The target is acylphosphatase from a Vulcanimicrobiota bacterium.

Target sequence: MRERRNVRIRGGVQGVFFRATVRRIASRYDVHGFVRNVGTDVVEIEAEGAAEVVNAFIADVLAHPPPGARIDDLRSEAVAVLRETGFCVKADLRMRAGE

Starting minibinder sequence: SSNKIIARAAENIARAILYFMIMIEGQDVLAPKEKEALEKLLKRAKKLAKSEEGRKVLEEQLKELKKRAKGKSPAVEEVIKKLEEILKER

Computed backbone of the complex, before any changes:
Amino acid sequence: MRERRNVRIRGGVQGVFFRATVRRIASRYDVHGFVRNVGTDVVEIEAEGAAEVVNAFIADVLAHPPPGARIDDLRSEAVAVLRETGFCVKADLRMRAGE
Amino acid sequence: SSNKIIARAAENIARAILYFMIMIEGQDVLAPKEKEALEKLLKRAKKLAKSEEGRKVLEEQLKELKKRAKGKSPAVEEVIKKLEEILKER
């Protein structure tokens, strides 16, 4: 079953090559989507693929954070499948009011 | 300072295990790729538990992980059982 998941990792996760690390790990899985910075302290990942593959990909990311990273909080939710191809680093998303 | 580095790594892996448990909630068994992912997580936890600093953090985090795992599923209970076994070996 194809799923898409949005994962937000909060902490000391910017400025430590987290996005590059996620992109590199993604190349080992059949997953599609993106990674980007949000505000000053969040890395957002959207990953789409077979559910067990998405789970394994995210687990691998969390098992191997780049040196210097600190993970303070994780949020995950299922989102609509987009049938994207590829996995890319997207432009930063600036912080929204109320976050 | 090396104590703080080990403690942070142990905190990171405990959160990774928590997230893994959330992803698999409700499952009776782990799929093959999920089993592989769990073994990677447990291998890192075992390595960190060789130090007193890492073991202390992981034992503290285990209490919260066990609360989270209660009544969820056989796959989630298996994660807790394997983590407990690693921490008991010392």
């Amino acid at each position: 079953m194809r799923e898409r998941r949005n994962v937000r990792i909060r902490g000391g996760v910017q400025g430590v090559f987290f996005r590059a690390t996620v992109r590199r790990i993604a190349s080992r899985y059949d997953v599609h989507g993106f990674v980007r910075n949000v505000g000053t302290d969040v890395v957002e990942i959207e990953a789409e693929g077979a559910a067990e593959v998405v789970n394994a990909f995210i687990a691998d990311v969390l098992a191997h954070p780049p040196p210097g990273a600190r993970i303070d909080d994780l949020r995950s939710e299922a989102v609509a499948v987009l049938r994207e191809t590829g996995f890319c680093v997207k432009a930063d998303l600036r912080m929204r009011a109320g976050e | 300072s090396s104590n703080k580095i080990i403690a942070r790594a142990a905190e990171n892996i405990a959160r990774a295990i928590l997230y893994f448990m959330i992803m698999i909630e409700g499952q009776d068994v782990l799929a093959p790729k999920e089993k592989e992912a769990l073994e990677k997580l447990l291998k890192r936890a075992k390595k960190l538990a060789k130090s007193e600093e890492g073991r202390k953090v992981l034992e503290e985090q285990l209490k919260e992980l066990k609360k989270r795992a209660k009544g969820k599923s056989p796959a989630v209970e298996e994660v807790i059982k394997k983590l407990e076994e690693i921490l008991k070996e010392r």

All structures and binding effects described here are inferred by computation, not observed in experiments.

The first candidate carries two binder mutations, A to S at position 16 and A to I at position 37. Their predicted effect is strongly negative. In the starting design, A16 on helix 1 rests against the target's L62, and A37 on helix 2 against the target's A56. The mutant cannot be placed on the target with confidence. A buried hydroxyl or a bulky branched side chain could each disturb such a close fit, but their effects cannot be separated here.

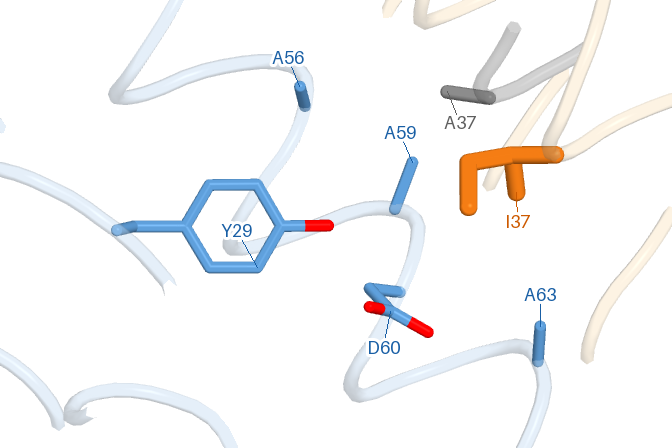
A to I at position 37, with the old side chain in gray, the new one in orange, and target residues including A56, A59 and D60 in blue. Each close-up shows one of several predicted models, with close polar atoms joined by dashes; the discussion ignores those that don't recur across predictions.

Made from the starting design, Y to L at position 19 is expected to give a stronger binder. Y19, on helix 1, touches the target's V7, I58, L62, L74 and S76 and hydrogen bonds to S76, whereas leucine keeps only the packing against S76. Elsewhere, the binder's L41 gains contact with the target's A59, and its R44 loses a hydrogen bond to the backbone of the target's A63. Perhaps the smaller side chain lets the helices settle more comfortably. This candidate becomes the current lead.

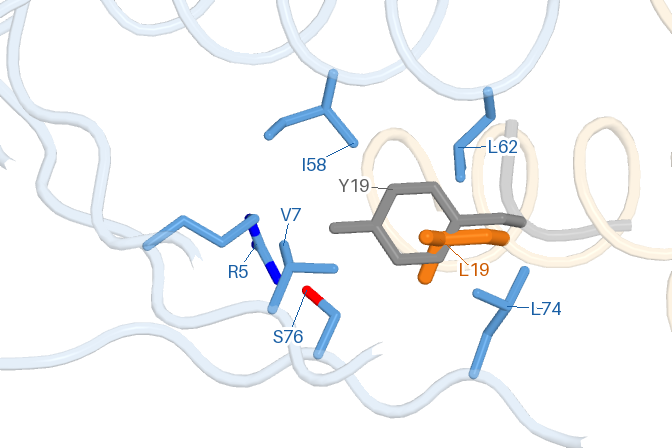
Y to L at position 19, among target residues R5, V7, I58, L62, L74 and S76.

F to L at position 20 has a large negative predicted effect. In the current lead, this helix 1 phenylalanine lies against the target's A59, and with leucine no reliable complex emerges. Both side chains are hydrophobic, so the ring's reach and flat face may be what is needed to cover so small a partner.

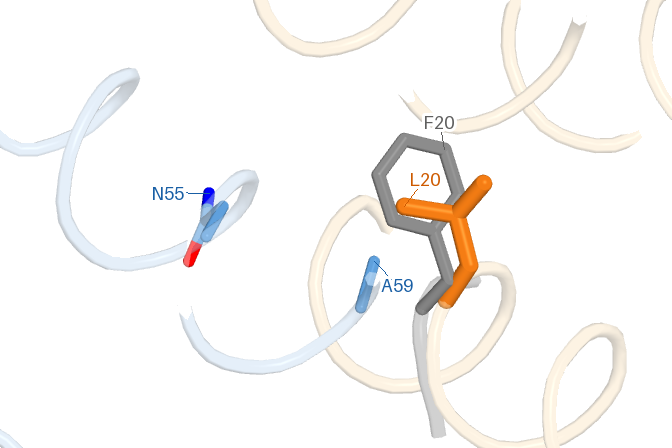
F to L at position 20, beside the target's N55 and A59.

A candidate combining R to Q at position 8 with E to L at position 34 is expected to be a much weaker binder. R8 on helix 1 contacts the target's R70, while E34 on helix 2 lies against the target's E52 and N55 and hydrogen bonds to the latter. The mutant's binding mode is uncertain. Leucine cannot make that hydrogen bond, a plausible cost, although position 8 may also contribute.

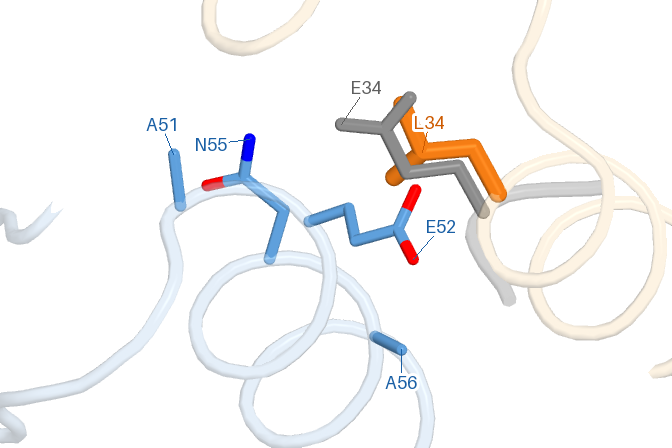
E to L at position 34, with the target's A51, E52, N55 and A56.

For A to V at position 16, the predicted effect is sharply negative. The alanine's methyl group meets the target's L62, and the valine version finds no convincing fit. Valine branches right beside the backbone, so the likely problem is a lack of room where helix 1 approaches the target.

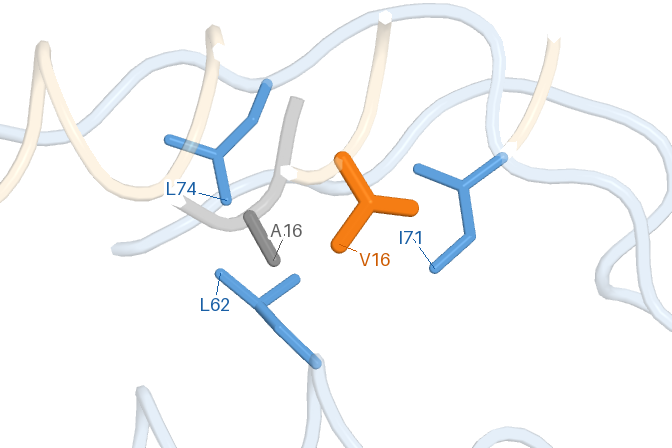
A to V at position 16, near the target's L62, I71 and L74.

With A to K at position 37, the design is expected to bind far more weakly. The alanine sits against the target's A56, while the lysine mutant has no well-defined placement. Two facing alanines let helices come very close, and a long, charged side chain probably cannot be accommodated between them.

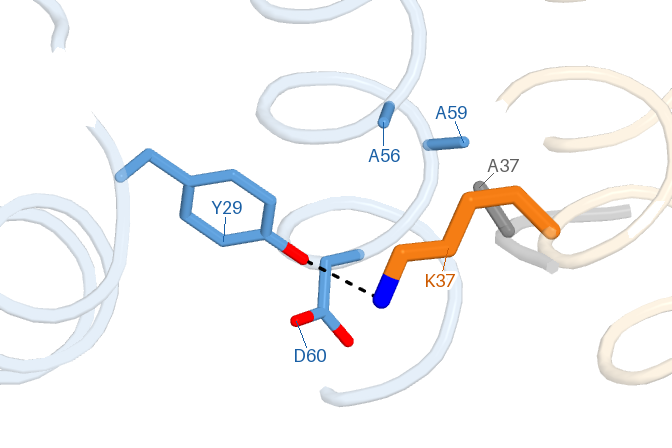
A to K at position 37, alongside target residues Y29, A56, A59 and D60.

The next mutation is M to Y at position 23, and its predicted effect is heavily negative. M23 extends from helix 1 to the target's R5, N55 and I58. No trustworthy contacts can be assigned to the tyrosine. Methionine can bend to follow an uneven surface, which a rigid ring may be unable to do here.

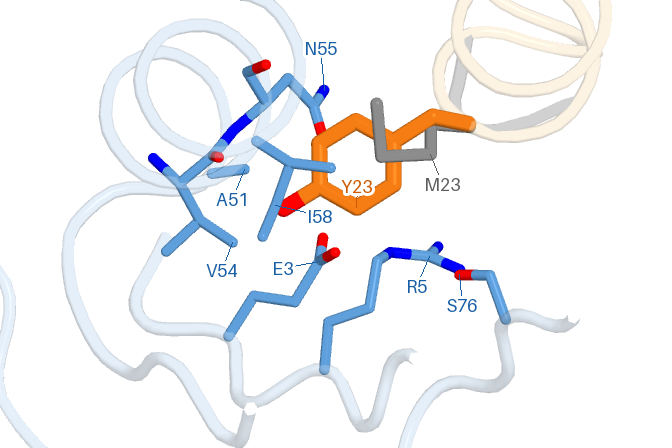
M to Y at position 23, overlaid on the current lead's pose, with target residues including R5, N55 and I58.

N to L at position 12 yields what is expected to be a much weaker binder. In the current lead, N12 on helix 1 lies against the target's I71; after the mutation, the arrangement of the complex is unresolved. In the starting design, this asparagine also hydrogen bonds to the target's backbone at A69 and I71, suggesting that the site suits a polar amide better than a hydrocarbon of similar size.

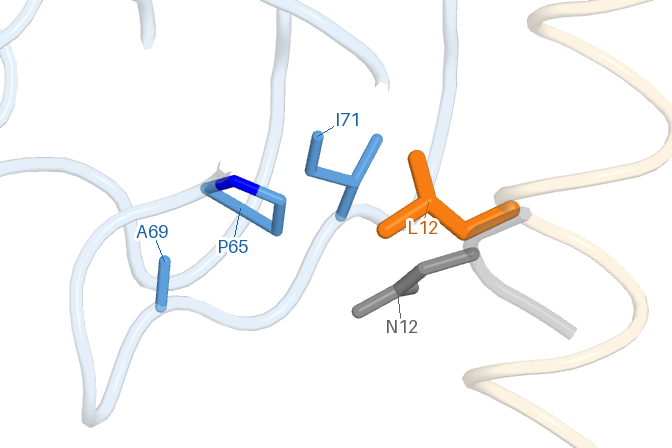
N to L at position 12, next to the target's P65, A69 and I71.

Pairing E to L at position 34 with A to K at position 37 has a strongly negative predicted effect. The original residues hold helix 2 against the target's E52, N55 and A56, and the double mutant has no dependable bound structure. Lysine at position 37 is already damaging alone, so this candidate shows only that leucine at position 34 does not rescue it.

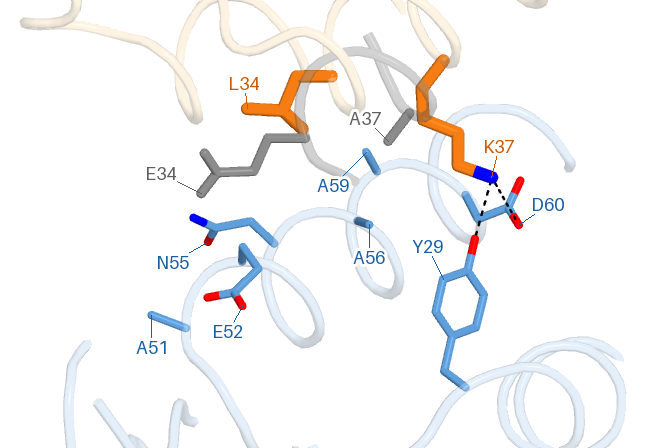
A to K at position 37 and E to L at position 34, with target residues including E52, N55, A56 and D60.

The candidate with L to E at position 19 is expected to be a weaker binder. Where leucine touches only the target's S76, glutamate adds a hydrogen bond to it, a salt bridge to the target's R5 and packing against its L62 and L74. However, the binder's K33 and L41 lose their respective contacts with the target's V53 and A59. The cost of stripping water from a carboxylate, together with a looser helix 2, may outweigh the local gains.

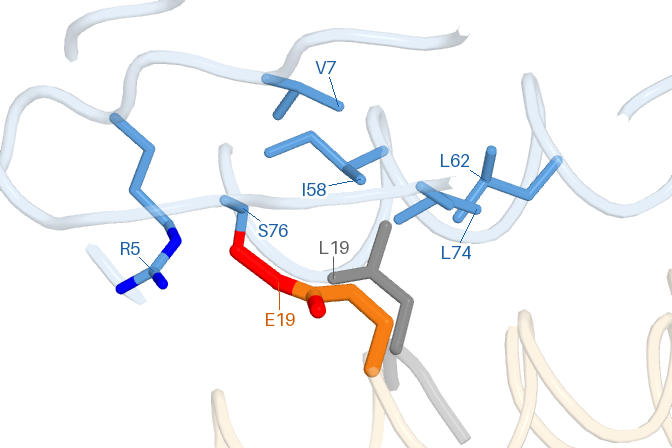
L to E at position 19, surrounded by the target's R5, V7, I58, L62, L74 and S76.

When the mutation is L to K at position 19, the predicted effect is negative by a wide margin. Leucine's contact with the target's S76 gives way to a complex too uncertain to interpret. Lysine would also be costly to bury, and the target's R5, which pairs with glutamate, might repel it. The current lead keeps L19.

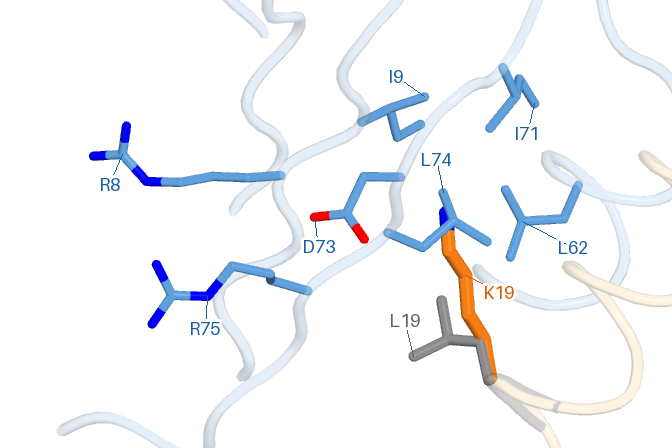
L to K at position 19, superimposed on the current lead's pose, with target residues including L62, I71 and L74.

A weaker binder is expected from I to V at position 13. The isoleucine, on helix 1, only grazes the target's A63, and valine, one carbon smaller, makes no lasting contact with the target. Even this marginal touch may be useful, or isoleucine may support the binder's own helix better.

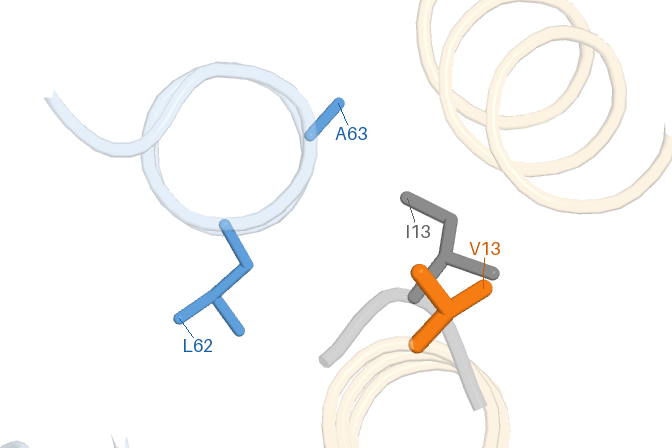
I to V at position 13, near the target's L62 and A63.

E to D at position 34 has a severely negative predicted effect. Glutamate reaches the target's E52 and hydrogen bonds to its N55, but the aspartate mutant cannot be positioned reliably. Since the charge is unchanged, the result points to side-chain length, or possibly to aspartate's poorer fit within a helix.

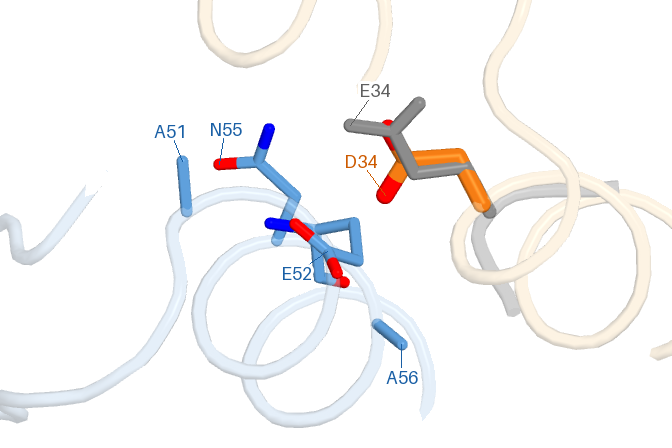
E to D at position 34, laid over the current lead's pose, with the target's A51, E52, N55 and A56.

With Q to R at position 27, the candidate is expected to be a much stronger binder. This loop residue brushes the target's N55 as glutamine and its E52 as arginine, and the binder's K33 loses contact with the target's V53. These small changes do not explain so large a gain, although attraction between arginine and the acidic E52 may contribute. The candidate, carrying L19 and R27, becomes the current lead.

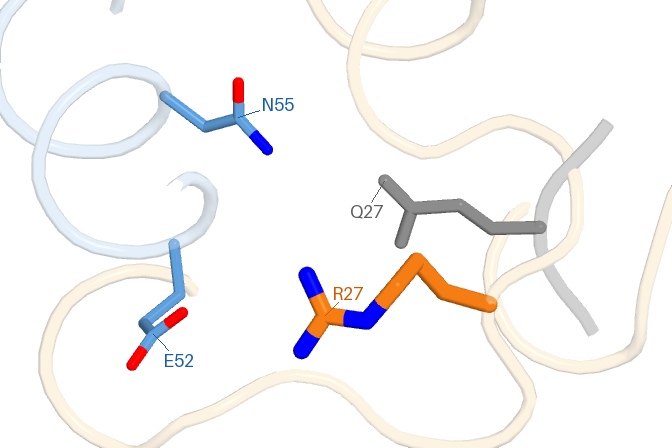
Q to R at position 27, beside target residues E52 and N55.

The predicted effect of R to I at position 44 is essentially neutral. In the current lead, R44 on helix 2 once again hydrogen bonds to the backbone of the target's A63. Isoleucine packs against that residue instead, and the binder's K33 regains the target's V53. One kind of contact seems to offset the other, and the mutation is not carried forward.

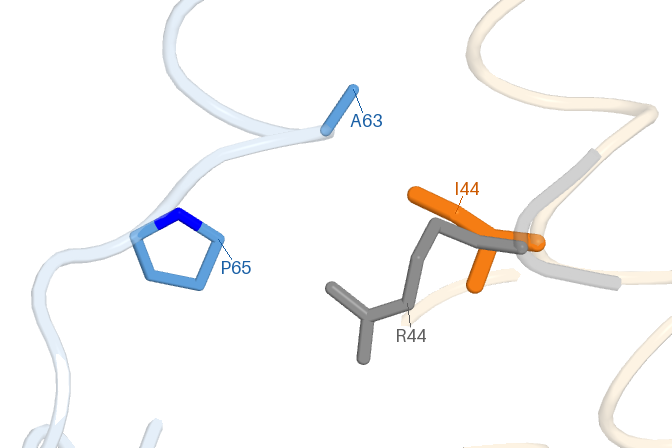
R to I at position 44, with the target's A63 and P65.

Together, R to P at position 8 and K to L at position 40 have a positive predicted effect. R8 lies against the target's similarly charged R70, whereas proline has no persistent target contact. K40, on helix 2, forms a salt bridge with the target's D60 but also sits near its positive R28. Leucine gives up the bridge while still packing against the target's D60 and H64. Relief of charge repulsion at either site could explain the gain, though neither mutation is tested alone. Both are kept.

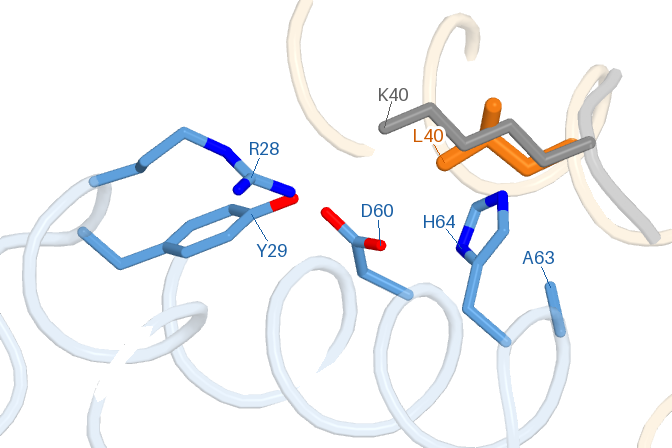
K to L at position 40, among the target's R28, Y29, D60, A63 and H64.

The best design overall therefore carries P8, L19, R27 and L40. It is expected to be a much stronger binder than the starting design, and its interface is modelled with confidence.

Final sequence: SSNKIIAPAAENIARAILLFMIMIEGRDVLAPKEKEALELLLKRAKKLAKSEEGRKVLEEQLKELKKRAKGKSPAVEEVIKKLEEILKER

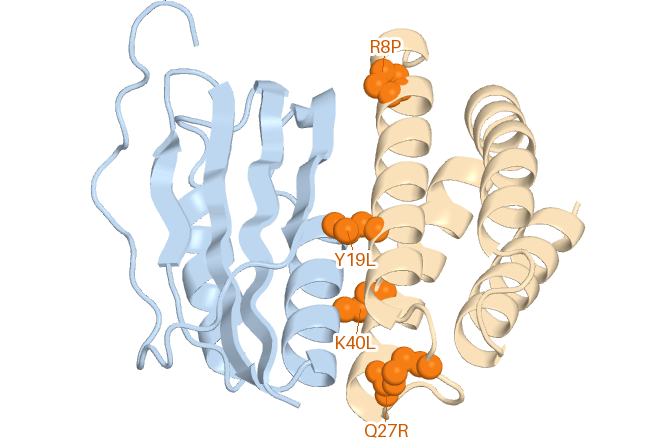
The whole final complex, with the target in pale blue, the binder in pale orange, and side chains that differ from the start as orange spheres.

For this target, the predictions favor two closely fitted helices with a mostly nonpolar center and polar contacts around it. On binder helix 1, N12 and R15 hydrogen bond to the target's backbone at I71 and D72. Position 16 suits a small alanine against the target's L62, position 20 an aromatic ring over its A59, and position 23 a flexible methionine among its R5, N55 and I58. At position 19, beside the target's S76, leucine is preferred to tyrosine or either charged residue tried, even though tyrosine and glutamate touch more of the target. At position 13, isoleucine is favored over valine.

On binder helix 2, the predictions favor a glutamate at position 34 that reaches the target's N55 and an alanine at position 37 facing its A56. The binder's L40 covers the target's D60 and H64, and L41 covers the target's A59 and A63. In the binder's loop, A31 rests against the target's E52, and arginine is strongly favored nearby at position 27. The changes to avoid are added bulk at positions 16, 23 and 37, leucine at positions 12 and 20, a shorter acid at position 34 and charge at position 19. More tentatively, the predictions also favor keeping positive side chains away from the target's R28 and R70.